# Minibinder variants against an HPr-rel-A system PqqD family peptide chaperone

The target is an HPr-rel-A system PqqD family peptide chaperone from unclassified Roseateles.

Target sequence: MSSRWLPSGIAQIRRYWDGDIGGVVFDQASGDTHFLDALAFELLELADSQPLEVEPLSRLLFDDAPSLQDGEAEFRVHSALRHLQALGLLHEQLS

Starting binder: PPPFRIYFRFNAENGKGLPPAPAPVVLYVLGATSVESAEAVLREIKKLIKEVKDPRVKKVAERFYDFYVDLVEEMKKREAQ

Backbone model:
Amino acid sequence: MSSRWLPSGIAQIRRYWDGDIGGVVFDQASGDTHFLDALAFELLELADSQPLEVEPLSRLLFDDAPSLQDGEAEFRVHSALRHLQALGLLHEQLS
Amino acid sequence: PPPFRIYFRFNAENGKGLPPAPAPVVLYVLGATSVESAEAVLREIKKLIKEVKDPRVKKVAERFYDFYVDLVEEMKKREAQ
Repeated sequence: MSSRWLPSGIAQIRRYWDGDIGGVVFDQASGDTHFLDALAFELLELADSQPLEVEPLSRLLFDDAPSLQDGEAEFRVHSALRHLQALGLLHEQLS
Repeated sequence: PPPFRIYFRFNAENGKGLPPAPAPVVLYVLGATSVESAEAVLREIKKLIKEVKDPRVKKVAERFYDFYVDLVEEMKKREAQ
């Protein structure tokens, strides 16, 4: 059973700087501003184009990181998605 | 390099800081919904830039300041319409 991660659809303003810093997102409804590392920011951007699934996404994003164990990439992606959900930027849809 | 830590947490609704988080919490602003509250954020970021010693943190704070300058200008445009 797999889950899909979808944008919450809130009006927001985003600015990305670089892979060392990441970027910020401003939630126009709440007035809240959140700093995101590069992974979380990229996941938020990708979710605008398609629903996200942890396993295929972890392979896509970490295929050039041979030192990572199979579970570590999925853990990092899933943790970033949960963080974005806690901020109200994404939500998990269970099937 | 060691975990990157930034402690700028500000409640723009009341103009007060928030206590530091126990985990690496980066920049967080709560409730900057008006020009006045967003300008309060700018003043607090300027203080952070003056006080921070770590150049990585200073670089991020300066980027955040520039973002909020643009945000305040956008808010002013919307209020004038």

All structures and binding outcomes here come from computation, not experiment.

## Leucine 27 to alanine, aspartate 66 to asparagine, glutamate 74 to arginine

Leu27, in the binder's third strand, packs against target Phe35 and shares a backbone hydrogen bond with it. On the binder's second helix, Asp66 grazes target Arg15 and Glu74 has no steady partner. The replacements are predicted to destabilize the complex severely, leaving no reliable binding mode. Lost packing on Phe35 is a plausible but unisolated cause.

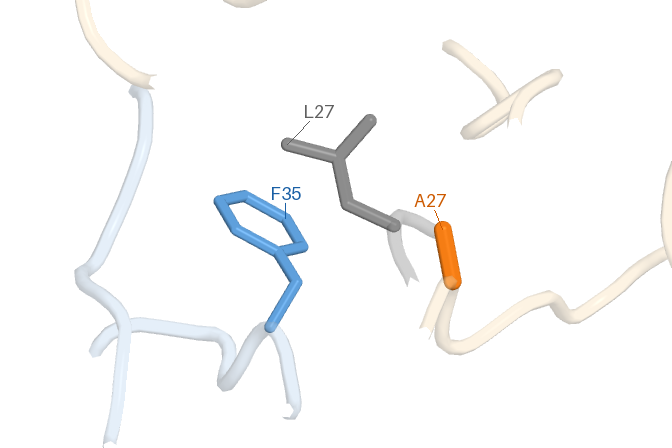
Leucine 27 to alanine beside target Phe35, with the variant overlaid on the parent's pose (old side chain gray, new orange, target blue). These views use one predicted model apiece and draw its polar contacts as dashes; the discussion ignores those that don't recur across predictions.

## Tyrosine 28 to threonine

Binder Tyr28, in the third strand, rests against target His34. Predicted stability is essentially unchanged, and the parent stays. Threonine only brushes target Thr33 and His34, while binder Leu30 gains packing on target Asp32, perhaps compensating.

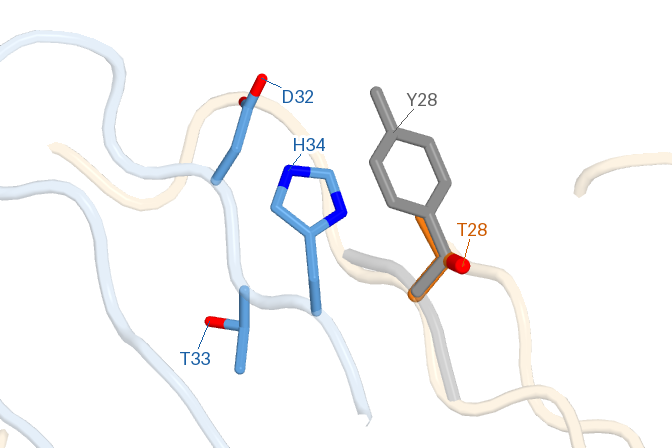
Tyrosine 28 to threonine, with target Asp32, Thr33 and His34.

## Leucine 30 to lysine, lysine 59 to tryptophan, leucine 71 to tryptophan

The binder's strand residue Leu30 skims target Gly31 and Asp32, while helical Lys59 and Leu71 lie against target Ile21 and Phe26, respectively. A large destabilization is predicted, and the binder cannot be placed with confidence. The tryptophans may crowd the helix face, though the lysine could also contribute.

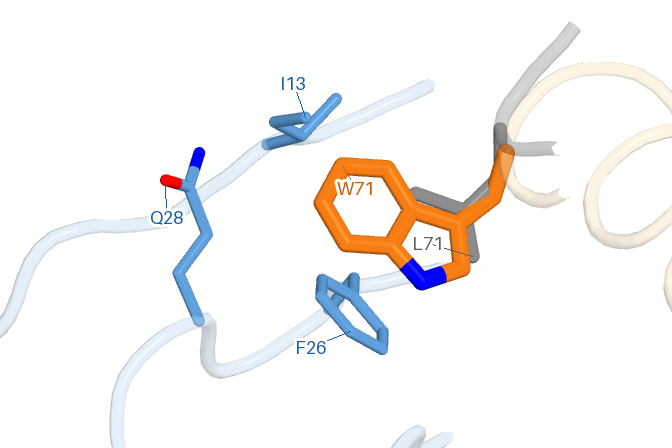
Leucine 71 to tryptophan, with target Ile13, Phe26 and Gln28.

## Valine 60 to isoleucine

Val60, on the binder's second helix, contacts target Ile21 and Phe35. This replacement is predicted to leave stability about the same and is not adopted. Isoleucine keeps both contacts, suggesting that the extra carbon fits but adds little.

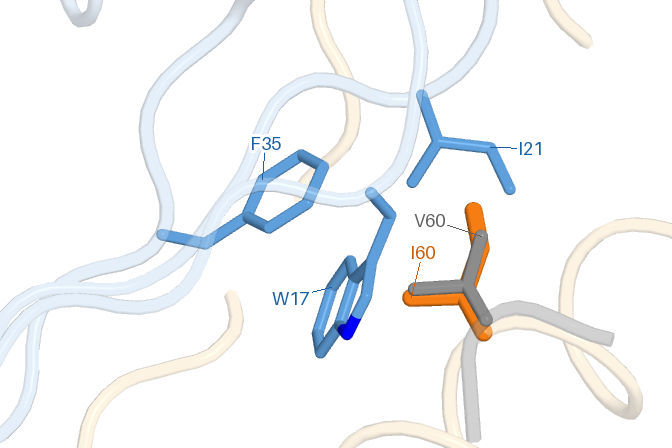
Valine 60 to isoleucine, with target Trp17, Ile21 and Phe35.

## Arginine 63 to glutamine

The binder's helical Arg63 lies against target Trp17. Glutamine is predicted to destabilize the complex greatly. It still reaches Trp17, so contact alone seems insufficient. Arginine's positive charge may matter beside the aromatic ring and the neighboring target Asp18.

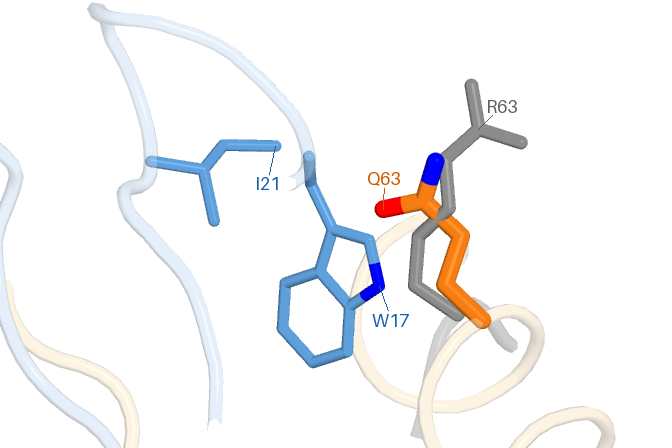
Arginine 63 to glutamine, with target Trp17 and Ile21.

## Tyrosine 28 to phenylalanine, lysine 59 to alanine, arginine 78 to serine

Binder Tyr28 touches target His34; on the helix, Lys59 touches target Ile21 and Arg78 hydrogen-bonds to target Gln28. The variant is predicted to destabilize the complex. Phenylalanine preserves the His34 contact, but alanine and serine lose their partners, which may explain the decline.

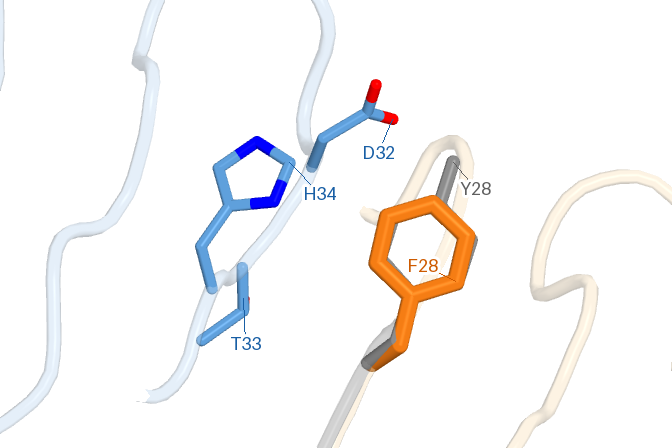
Tyrosine 28 to phenylalanine, with target Asp32, Thr33 and His34.

## Alanine 32 to proline, aspartate 66 to glutamate, arginine 78 to glutamine

Ala32, in the loop after the binder's third strand, makes a backbone hydrogen bond with target Gly31. Helical Asp66 grazes target Arg15, and Arg78 bonds to target Gln28. Together the replacements are predicted to destabilize the complex sharply, and no credible arrangement emerges. Proline lacks an amide hydrogen and restricts the backbone, making it a suspect, though it is not tested alone.

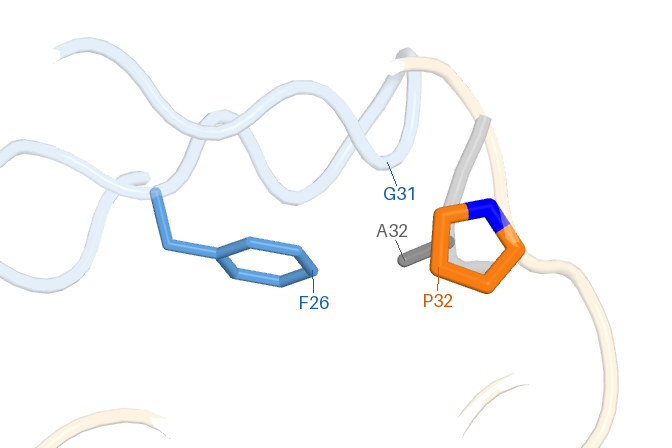
Alanine 32 to proline, with target Phe26 and Gly31.

## Leucine 30 to histidine

Leu30 ends the binder's third strand, in faint contact with target Gly31 and Asp32. Histidine is predicted to stabilize the complex greatly, and this variant becomes the parent. His30 hydrogen-bonds to target Asp32, probably suiting that carboxylate better than a hydrocarbon does.

Packing shifts too: binder Phe4, Val25 and Leu27 gain target Ile21, Phe35 and Trp17, respectively. Binder Val26 and Val60 release Phe35, and Lys59 releases Ile21.

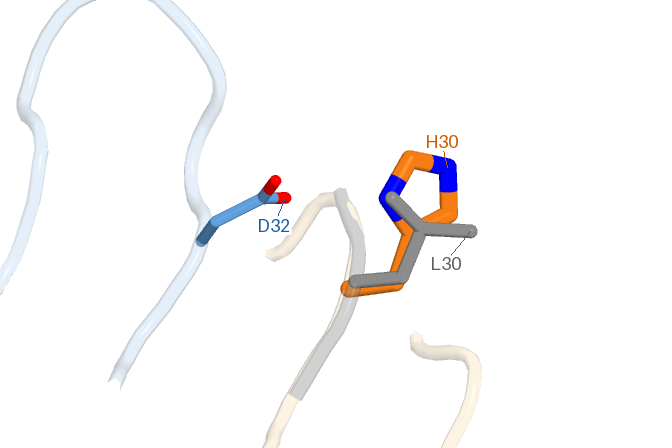
Leucine 30 to histidine, with target Asp32.

## Glycine 17 to arginine

Gly17, in the binder's second strand, has no lasting target contact. The replacement is predicted to stabilize the complex and is carried forward. Arginine finds no partner either, so contacts do not explain the gain; a stiffer binder strand is one possibility.

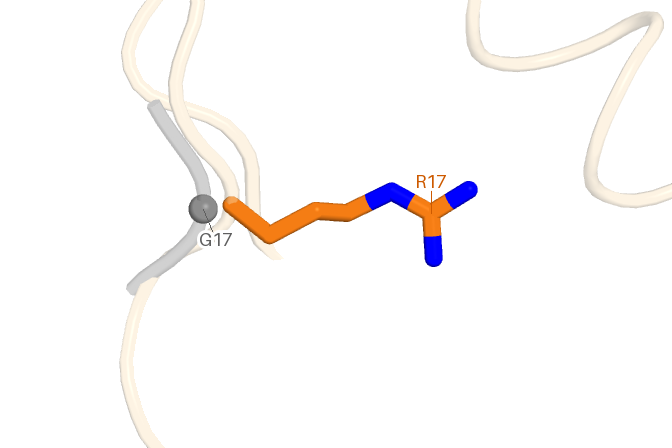
Glycine 17 to arginine, with no target residue near enough to draw.

## Phenylalanine 10 to glutamate, arginine 17 to leucine, histidine 30 to arginine

Binder Phe10 and Arg17, in the first and second strands, make no steady target contact, whereas His30 bonds to target Asp32. Substantial destabilization is predicted. Arg30 touches Asp32 without the hydrogen bond, and the packing gained with histidine disappears. That may be the cause, but the other replacements could disturb the binder's fold.

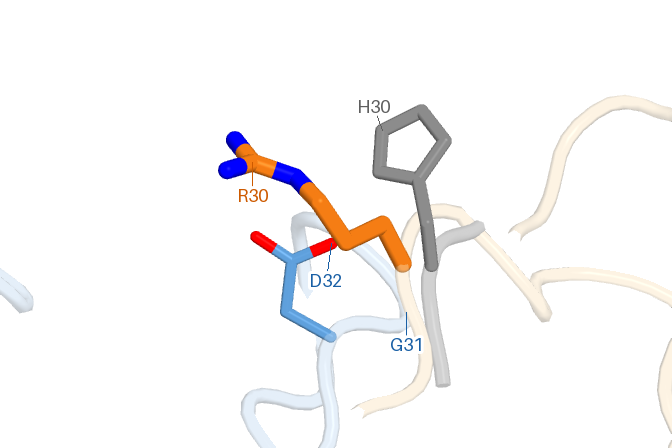
Histidine 30 to arginine, with target Gly31 and Asp32.

## Phenylalanine 4 to proline

Phe4, in the binder's opening loop, leans on target Ile21. Proline is predicted to neither stabilize nor destabilize the complex appreciably, so the parent stands. The Ile21 contact vanishes, implying that it is dispensable.

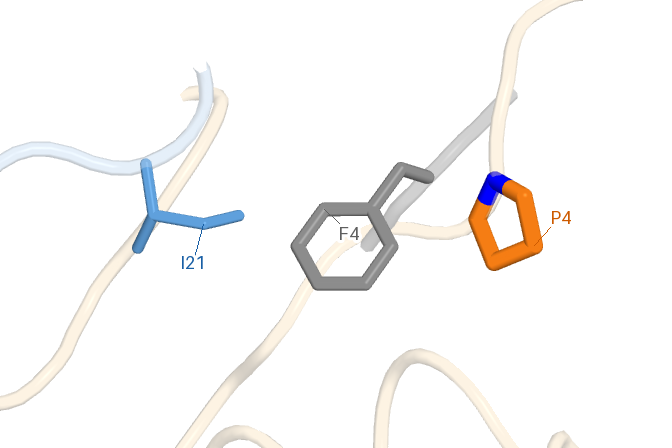
Phenylalanine 4 to proline, with target Ile21.

## Aspartate 66 to tryptophan, aspartate 70 to lysine, arginine 78 to glutamate

Along the binder's second helix, Asp66 brushes target Arg15, Asp70 forms a salt bridge with it, and Arg78 bonds to target Gln28. This combination is predicted to destabilize the complex. Trp66 and Glu78 find no steady partners, and Lys70 puts positive charge beside Arg15. Repulsion in place of attraction probably contributes.

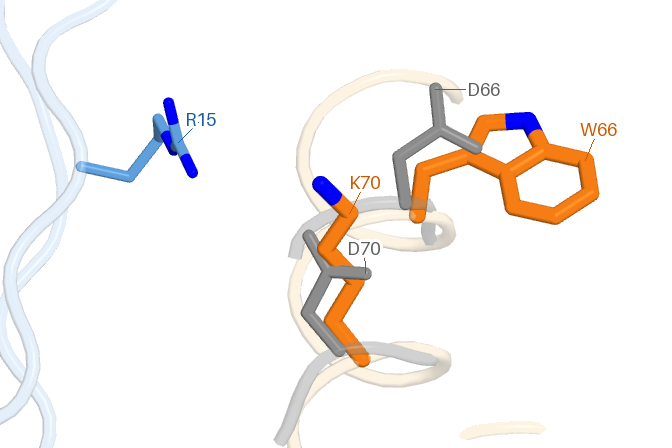
Aspartate 70 to lysine and aspartate 66 to tryptophan, with target Arg15.

## Alanine 21 to methionine, lysine 59 to arginine, glutamate 74 to phenylalanine

The binder's loop residue Ala21 and helical Lys59 have no steady partners in this parent, and helical Glu74 just reaches target Ile13. The variant is predicted to stabilize the complex, and all three replacements pass into the new parent.

Phe74 packs against target Ile13 and Gln28, and binder Leu71 also gains Ile13, although binder Arg78 loses its bond to Gln28. Met21 and Arg59 make no lasting contact. Better nonpolar coverage of Ile13 is the likeliest explanation, but no variant separates the three.

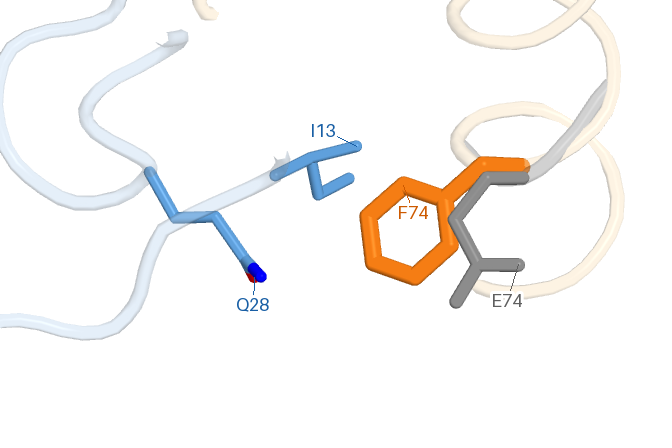
Glutamate 74 to phenylalanine, with target Ile13 and Gln28.

## Arginine 63 to methionine, phenylalanine 64 to tryptophan, phenylalanine 67 to valine

These positions occupy the middle of the binder's second helix. Arg63 touches target Trp17 and forms a salt bridge with target Asp18. Phe64 covers target Trp17, Val24 and Thr33, and Phe67 covers target Ile13, Arg15, Val24 and Phe26. The complex is predicted to be heavily destabilized, with no dependable binding geometry. Lost charge, added bulk at 64 and a cavity at 67 could each contribute.

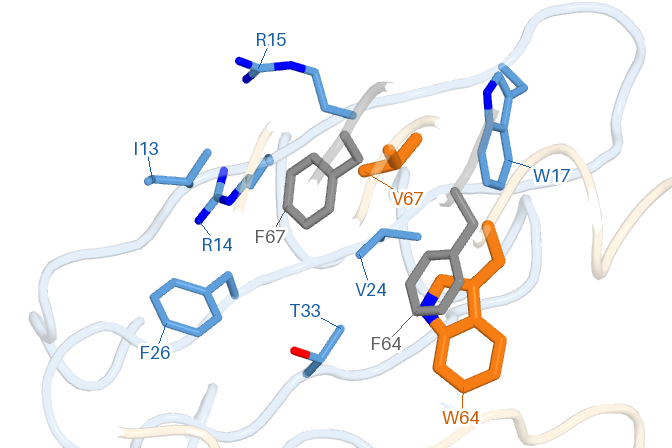
Phenylalanine 67 to valine and phenylalanine 64 to tryptophan, with target Ile13, Arg14, Arg15, Trp17, Val24, Phe26 and Thr33.

## Tyrosine 28 to threonine in the current parent

The binder's strand residue Tyr28 still rests on target His34. Here threonine is predicted to destabilize the complex greatly. It touches and hydrogen-bonds to His34, but binder Phe4, Leu27 and Val29 lose their packing on target Ile21, Trp17 and Thr33, respectively. Since the same replacement was neutral earlier, the ring may matter specifically in the arrangement this parent adopts.

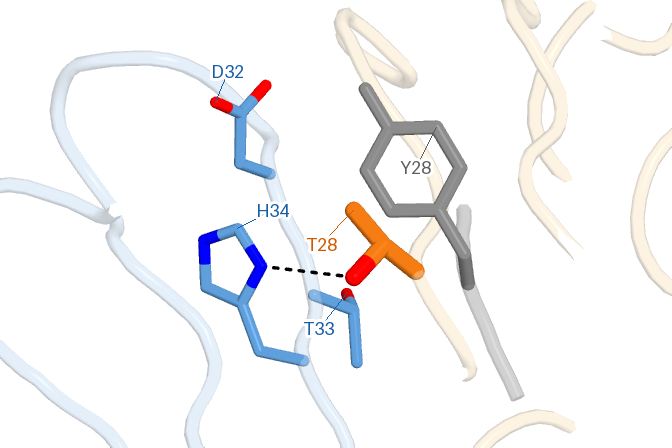
Tyrosine 28 to threonine in the current parent, with target Asp32, Thr33 and His34.

## Phenylalanine 64 to tyrosine

The binder's helical Phe64 sits against target Trp17, Val24 and Thr33. Adding a hydroxyl is predicted to bring a large destabilization. Tyr64 loses Trp17, and binder Leu27, Val29 and Leu71 each lose packing as well. The site seems too tight or too nonpolar for the extra group.

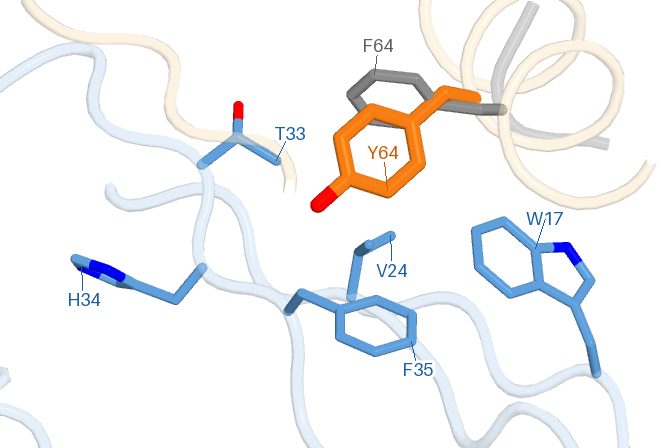
Phenylalanine 64 to tyrosine, with target Trp17, Val24, Thr33, His34 and Phe35.

## Valine 60 to lysine

In this parent, the binder's helical Val60 touches target Ile21. Lysine is predicted to destabilize the complex. It bonds to the Ile21 backbone and reaches target Phe35, but binder Phe4, Val25 and Leu27 lose packing as other contacts form. With isoleucine tolerated earlier, the position appears to prefer a compact hydrophobic residue.

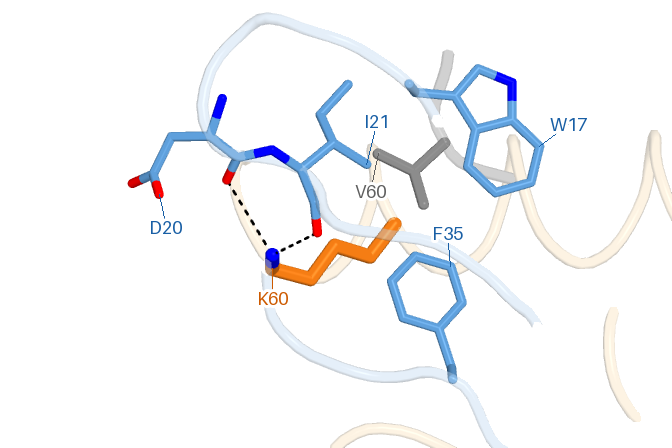
Valine 60 to lysine, with target Trp17, Asp20, Ile21 and Phe35.

## Phenylalanine 4 to tyrosine, alanine 32 to leucine, arginine 78 to lysine

In the binder's loops, Phe4 touches target Ile21 and Ala32 bonds to the backbone of target Gly31; helical Arg78 grazes target Gln28. These replacements are predicted to destabilize the complex severely. Tyr4 adds target Asp20, Leu32 keeps its bond and adds target Phe26, and Lys78 still grazes Gln28. However, binder Leu27 loses target Trp17, and binder Val29 and Phe64 lose packing on target Thr33. New bulk at the edges may displace the center.

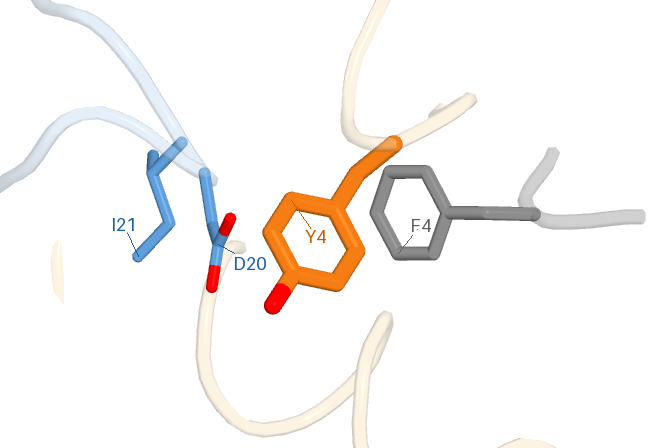
Phenylalanine 4 to tyrosine, with target Asp20 and Ile21 and the parent overlaid on the variant's pose.

## Valine 29 to arginine

Val29, in the binder's third strand, packs against target Thr33 and pairs with its backbone. Arginine is predicted to destabilize the complex drastically, and no trustworthy placement remains. A long, charged side chain probably cannot fit where the binder's strand and helix both meet Thr33.

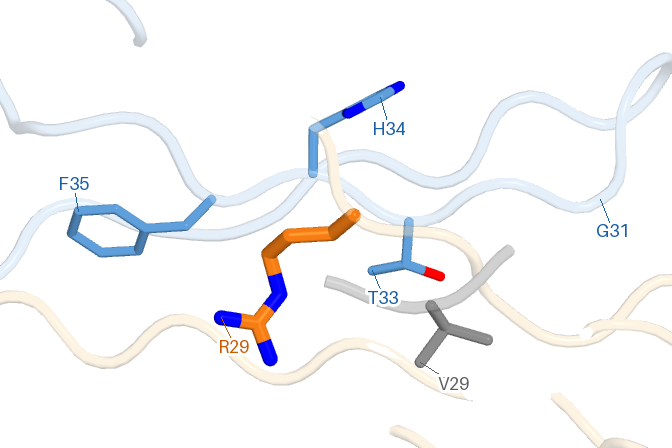
Valine 29 to arginine, overlaid on the parent's pose, with target Gly31, Thr33, His34 and Phe35.

## The final design and what the target favors

The best design carries leucine 30 to histidine, glycine 17 to arginine, alanine 21 to methionine, lysine 59 to arginine and glutamate 74 to phenylalanine. It is predicted to form a much more stable complex than the starting binder, with a confidently modelled interface.

Final binder: PPPFRIYFRFNAENGKRLPPMPAPVVLYVHGATSVESAEAVLREIKKLIKEVKDPRVKRVAERFYDFYVDLVEFMKKREAQ

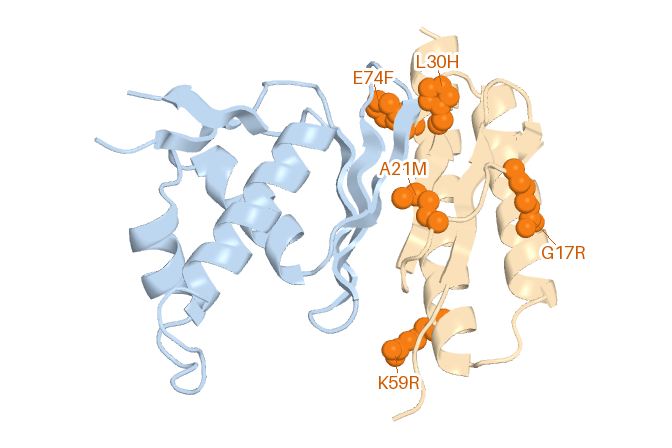
The final complex, with the target pale blue, the binder pale orange and side chains that differ from the start as orange spheres.

The predictions favor a binder strand that pairs with the target backbone at Thr33 and Phe35, followed by a loop bonded to target Gly31. That strand does best with hydrophobic Leu27 on target Trp17 and Phe35, Tyr28 on target His34, compact Val29 on target Thr33, and His30 bonding to target Asp32.

On the binder's helix, they favor a small hydrophobic residue at 60 beside target Ile21, with Phe64, Phe67, Leu71 and probably Phe74 covering target Trp17, Val24, Phe26 and Ile13. Tyr68 and Met75 also contact the target but are untested. Charges should be complementary, with binder Arg63 by target Trp17 and Asp18, and binder Asp70 opposite target Arg15. Binder Arg17 helps without a steady contact, while the ring at position 4 appears optional.

Single replacements argue against long, charged residues at binder positions 29 and 60, a hydroxyl at 64, glutamine at 63 and, in the final arrangement, threonine at 28. Combined replacements suggest, less firmly, avoiding positive charge at 70, proline or bulk at 32, and smaller side chains at 27 and 67.